# Side-chain swaps in an antibody Fv against an AA1-like protein

The target was an AA1-like domain-containing protein from Aspergillus subgen. Nidulantes, possibly a single domain of it.

Target sequence: MKCFTVLSATILAIASSASAELGFALGPLTVQTLTESKTARTDFTVRDLDHGGTTTCSTAWIIGDLDNPSPWYECNDTSFQFRFPAGIADVEQYALEITRTTDAGTVIGDANLDSHGEDPAYVCQSPGETPGTDTECKVVRGGVVASPI

Starting Fv, with the heavy chain (HC, VH) and light chain (LC, VL) each numbered sequentially: VH: DVQLQESGPSLVKPSQTLSLTCSVTGDSITFGVISWIRKFPGNRLEYMGYVSYDGYTSYNPSLKSRISITRDTSKNQYYLDLNSVTTEDTATYYCANDDLDYWGQGTLVTVSA VL: DIVLTQSPATLSVTPGNSVSLSCRASQSVFDFLHWYQQKSHESPRLLIKYASTLESGIPSRFSGSGSGTDFTLSINSVETEDFGMYFCQQDFENSVTFGGGTKLEIK

All structures and binding outcomes here were predicted by modeling, not measured.

## LC F32→E + LC D91→E

This pair was predicted to destabilize the complex severely. LC F32 had rested on target A25 and the G142–V145 stretch, while LC D91 had lain against target R141 and hydrogen-bonded to the G142 backbone. The mutant could not be placed reliably on the target. A charge on that nonpolar patch was a plausible cause, though either swap could have contributed.

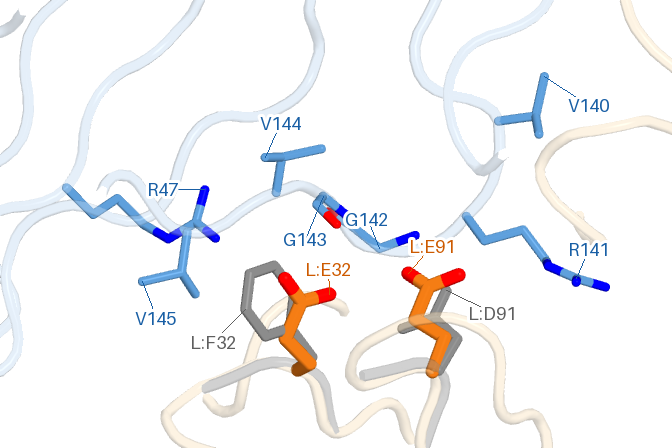
LC F32→E + LC D91→E overlaid on the parent pose near target R141–V145, with old side chains gray, new ones orange and target residues blue. Throughout, dashed lines are the polar contacts of just the one model drawn; the description keeps to bonds found in a majority of the models.

## HC Y56→S + LC F30→Y

This mutant brought neither gain nor loss in predicted binding. HC position 56 made no persistent contact as tyrosine or serine. In CDR-L1, LC Y30 kept the phenylalanine's packing on target L22 and L49 and also reached V145, suggesting room for a hydroxyl. The parent sequence was retained.

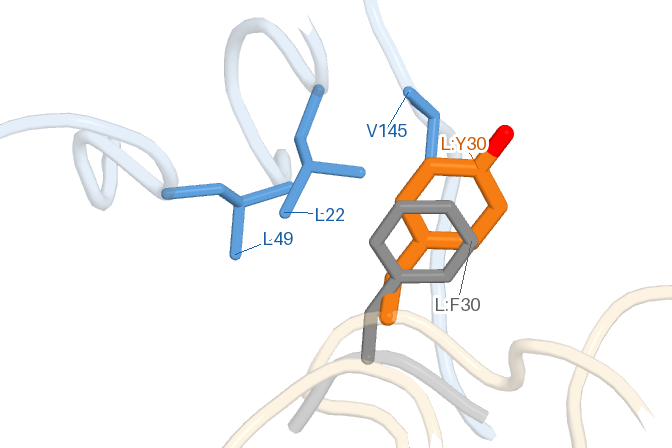
LC F30→Y beside target L22, L49 and V145.

## LC F32→E

Modeling placed this mutant far below the parent sequence. The ring's contacts with target A25 and G142–V145 gave way to no dependable pose, so this swap alone sufficed for a large loss. Alanine, glycine and valine offer a carboxylate no countercharge, and probably could not repay the cost of stripping away its water.

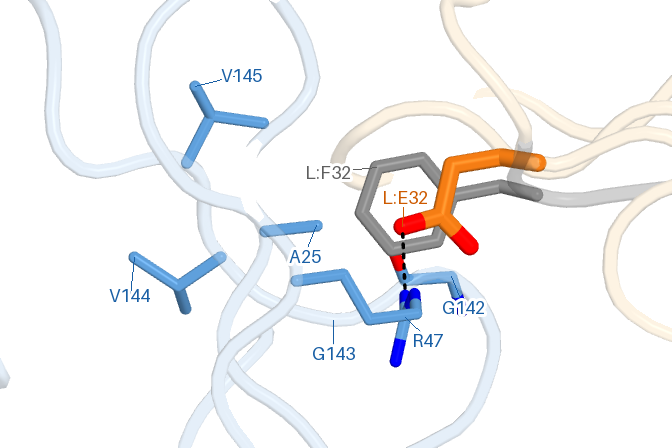
LC F32→E with target A25, R47 and G142–V145.

## HC I29→F + HC F31→L + LC Y50→R

The predicted effect was a less stable complex, and the swaps were discarded. HC F29 grazed target E129, where isoleucine had made no lasting contact. HC L31 packed on target E136, C137 and K138, whereas phenylalanine had only brushed Q125 and E129.

In CDR-L2, LC Y50 had packed on target R47 and hydrogen-bonded to the G142 backbone; arginine bonded to the G27 backbone instead. Replacing a ring with a positive charge near R47 may have outweighed the new HC packing.

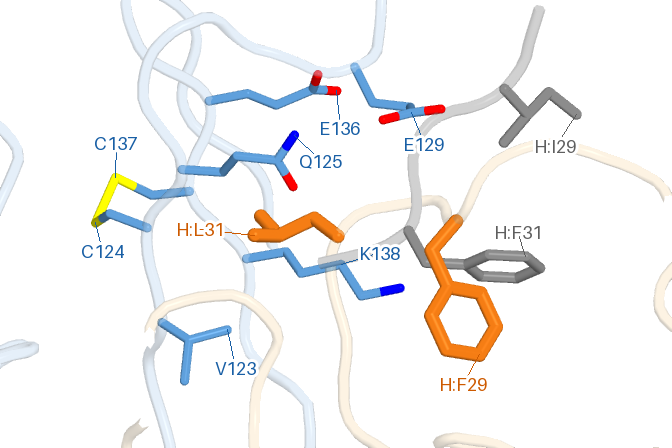
HC F31→L + HC I29→F near target Q125, E129 and E136–K138.

## LC D91→G

The glycine mutant was expected to bind about as well as the parent sequence, which stayed in place. The aspartate's packing on target R141 and hydrogen bond to G142 dwindled to glancing contacts with R141–G143. Despite the neighboring arginine, this CDR-L3 acid apparently contributed little net benefit.

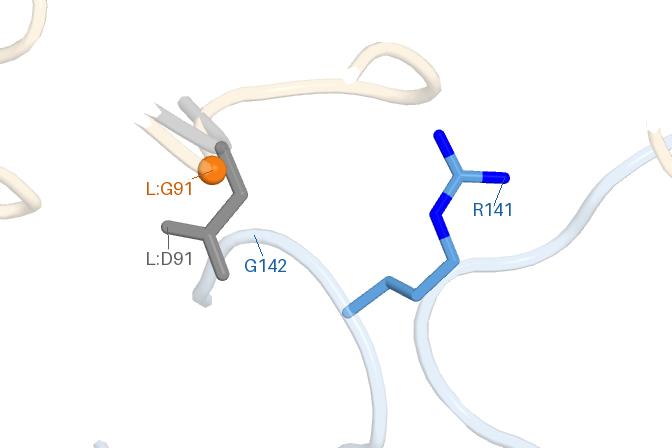
LC D91→G beside target R141 and G142.

## HC F31→Y + HC Y53→R

Computation put this pair level with the parent sequence, and it was not kept. HC Y31 exchanged faint contacts with target Q125 and E129 for packing on K138. HC R53 gave up the tyrosine's packing on Q125 and formed a salt bridge with target E129. HC D54 now met Q125, and HC Y50 met V140. The added contacts brought no clear benefit, perhaps because water competes well for surface charges.

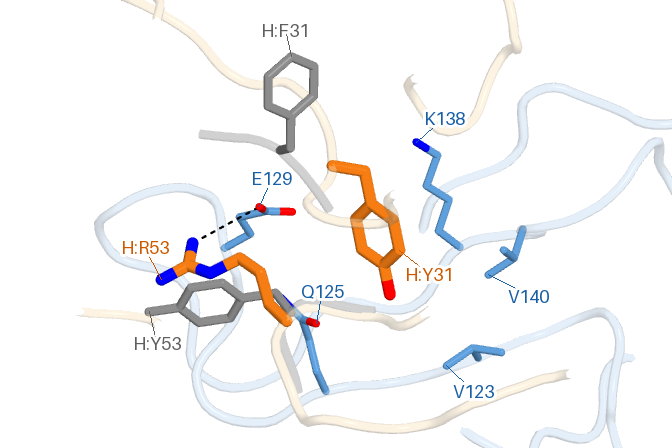
HC F31→Y + HC Y53→R near target Q125, E129 and K138, with the old binder overlaid on the new pose.

## HC G32→D + HC S58→V + LC F32→H

Together these swaps greatly destabilized the modeled complex, leaving no trustworthy pose. HC G32 had only skimmed target Q125, and HC S58 had formed a hydrogen bond to target D119 that a valine side chain cannot make. Histidine kept a ring at LC 32, but a more polar one, perhaps ill suited to the nonpolar patch. The individual costs could not be separated.

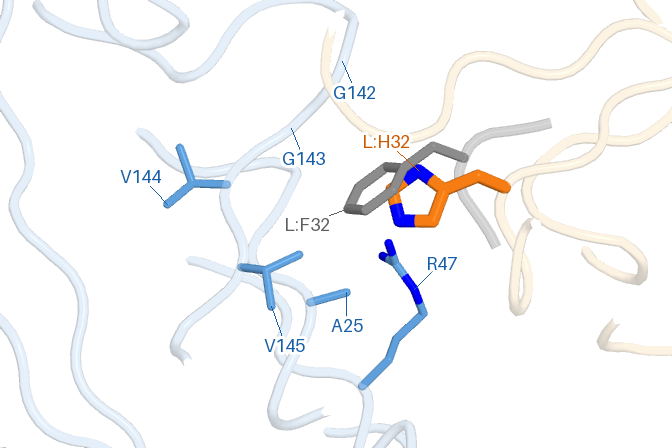
LC F32→H with target A25, R47 and G142–V145.

## HC Y50→F + HC S52→N + LC D31→K

This mutant was dropped, with far weaker predicted binding and no settled pose. HC Y50 had packed on target R141 and hydrogen-bonded to the P120 backbone, and phenylalanine lacks its hydroxyl. HC S52 had lightly touched target V123. LC D31 had packed on target R47 and L49 and formed a salt bridge with R47, so lysine plausibly turned attraction into repulsion.

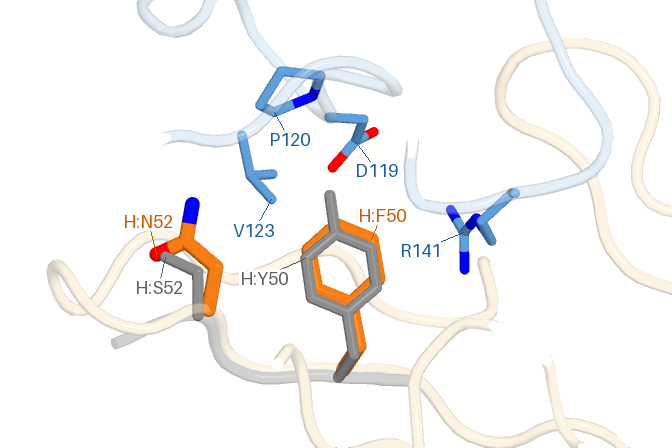
HC Y50→F + HC S52→N overlaid on the parent pose near target D119, P120, V123 and R141.

## HC D98→L + LC D31→K

The prediction fell far below the parent sequence, again without a credible pose. HC D98, in CDR-H3, had packed on target V140 and formed a salt bridge with K138. The pair thus removed the acidic partners of both target K138 and R47. LC D31→K was common to this loss and the previous one, but was never tested alone.

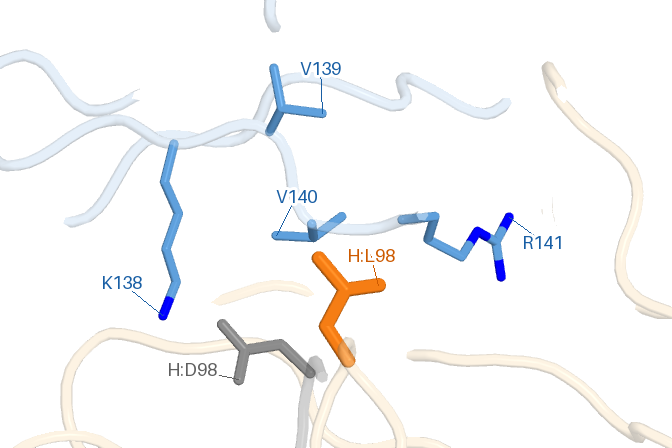
HC D98→L overlaid on the parent pose near target K138–R141.

## LC D91→S

This swap was predicted to stabilize the complex, and the mutant became the parent sequence. Where aspartate had packed on target R141 and bonded to G142, LC S91 formed backbone-to-backbone hydrogen bonds with G142 and G143. LC F92 also paired with the G143 backbone, LC Y50 gained packing on target G27, and HC F31 on V140.

A small neutral side chain seemingly let CDR-L3 settle against the target loop. Glycine, which had brought no gain, may have been too flexible to hold that arrangement.

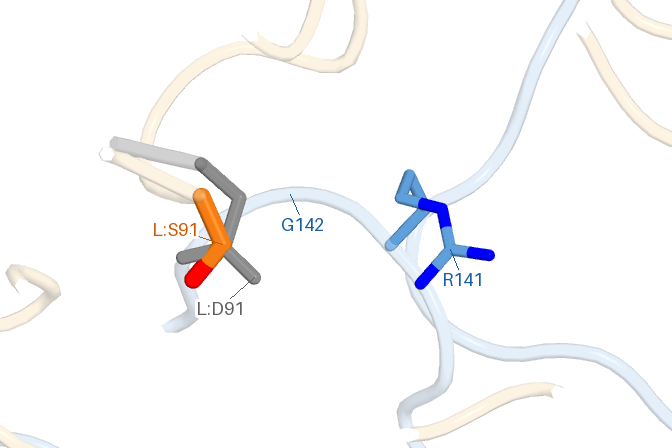
LC D91→S beside target R141 and G142.

## LC Y50→K + LC F92→I

This mutant was set aside as a much poorer predicted binder with no reliable pose. LC Y50 had covered target G27, P28 and R47, while LC F92 had packed on G143 and paired with its backbone. Lysine, like arginine earlier, brought positive charge toward R47, and β-branched isoleucine may have disturbed the backbone pairing. Neither effect was isolated.

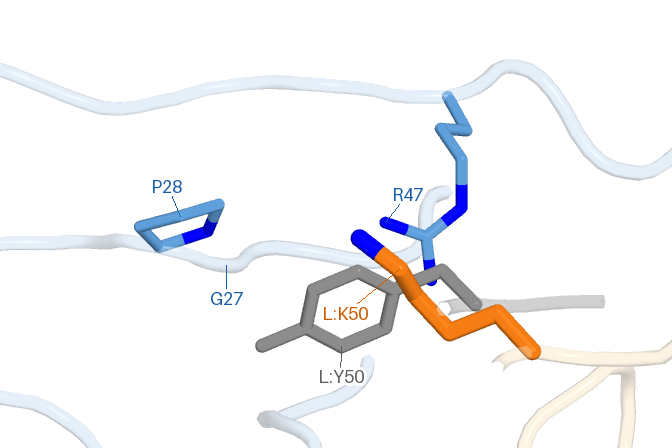
LC Y50→K beside target G27, P28 and R47.

## HC G32→F + HC Y56→R

Modeling ranked this pair above the parent sequence, and both swaps were carried forward. In CDR-H1, HC G32 had merely skirted target Q125 and E129. Phenylalanine spread across V123, Q125, E129, E136, C137, K138 and V140, taking over V123, Q125 and E136 from HC F31. Even charged side chains have nonpolar stems on which a ring can rest.

HC Y56 had by now come to pack on target D119 and P120 and bond to the D119 backbone. Arginine kept the P120 contact and bonded to the S115 and G117 backbones. The broad ring packing was the likelier source of the gain, though the swaps came together.

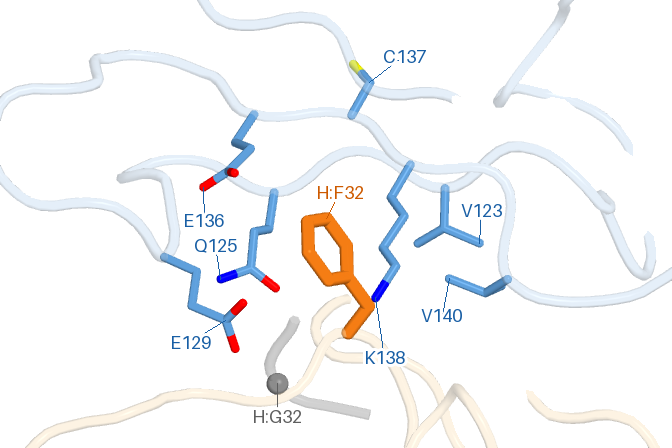
HC G32→F among target V123, Q125, E129, E136–K138 and V140.

## HC V33→L + HC S52→T + LC F30→Y

These swaps further stabilized the predicted complex and entered the parent sequence. The longer HC L33 packed on target V140, which valine had only grazed. HC T52 lightly touched target V123, where serine now had no regular contact. LC Y30 kept target L49 and V145 but lost L22.

Elsewhere, HC R56 bonded to the target C124 backbone. Against that, HC D99 lost a salt bridge to target K138, LC F32 lost V144, and HC D98 sat near the like-charged E129. Better packing on V140 may have helped, but these mixed changes did not fully explain the gain.

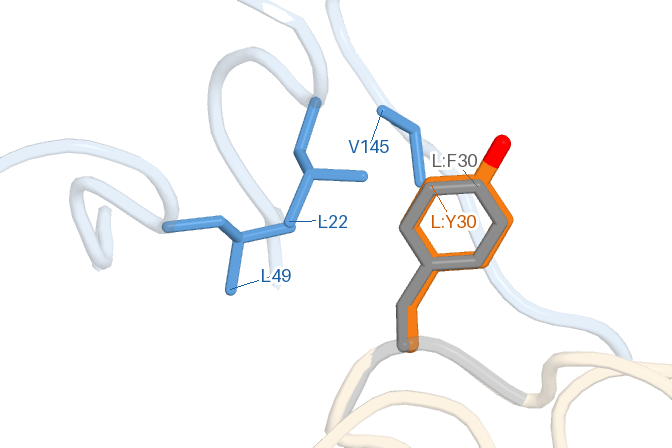
LC F30→Y with target L22, L49 and V145.

## HC F32→G + HC S58→Y

This mutant was predicted to bind worse and was not adopted. Restoring glycine at HC 32 removed the broad packing and a backbone hydrogen bond to target E129, leaving slight contacts with K138 and V140. HC Y58 only brushed target D119, losing the serine's hydrogen bond. HC F31 moved onto target Q125, E136 and C137, and HC D98 no longer crowded E129, but evidently neither compensated. Either swap could have caused the decline.

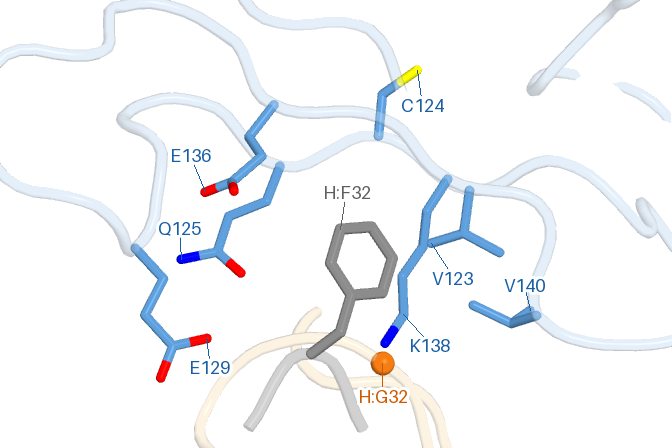
HC F32→G among target V123–Q125, E129, E136, K138 and V140.

## What the target favored

The best design carried HC G32→F + HC V33→L + HC S52→T + HC Y56→R + LC F30→Y + LC D91→S. It was predicted to bind far better than the starting Fv, with a confidently modeled interface.

Final sequence: VH: DVQLQESGPSLVKPSQTLSLTCSVTGDSITFFLISWIRKFPGNRLEYMGYVTYDGRTSYNPSLKSRISITRDTSKNQYYLDLNSVTTEDTATYYCANDDLDYWGQGTLVTVSA VL: DIVLTQSPATLSVTPGNSVSLSCRASQSVYDFLHWYQQKSHESPRLLIKYASTLESGIPSRFSGSGSGTDFTLSINSVETEDFGMYFCQQSFENSVTFGGGTKLEIK

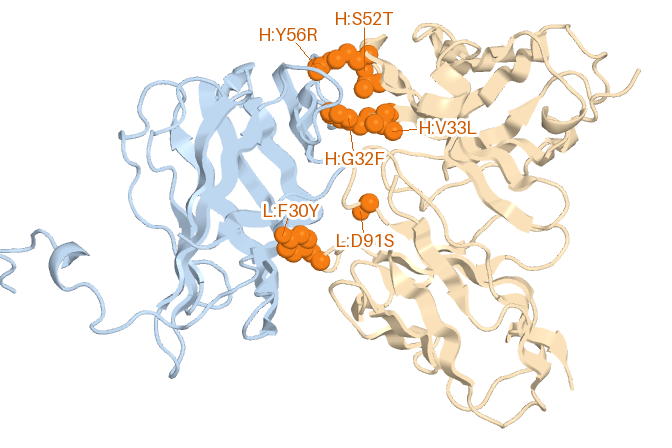
The final complex, with the target pale blue, the binder pale orange and side chains that differ from the start as orange spheres.

The predictions favored a nonpolar ring at LC 32 over target A25, G143 and V145, and a small neutral serine at LC 91, with the LC 91–92 backbone paired to target G142–G143. These preferences had the clearest support, coming from single swaps.

Evidence from combined swaps favored phenylalanine at HC 32 across the target face from V123 to V140, leucine at HC 33 on V140, arginine at HC 56 reaching target backbone, and tyrosine at LC 50 over G27, P28 and R47. The best design also retained acids at LC 31 and HC 98 opposite target R47 and K138, serine at HC 58 for D119, and HC Y47 and Y50 around R141.

The predictions argued most firmly against glutamate at LC 32, and more tentatively against positive charge at LC 31 or LC 50 and the loss of HC S58 or HC D98.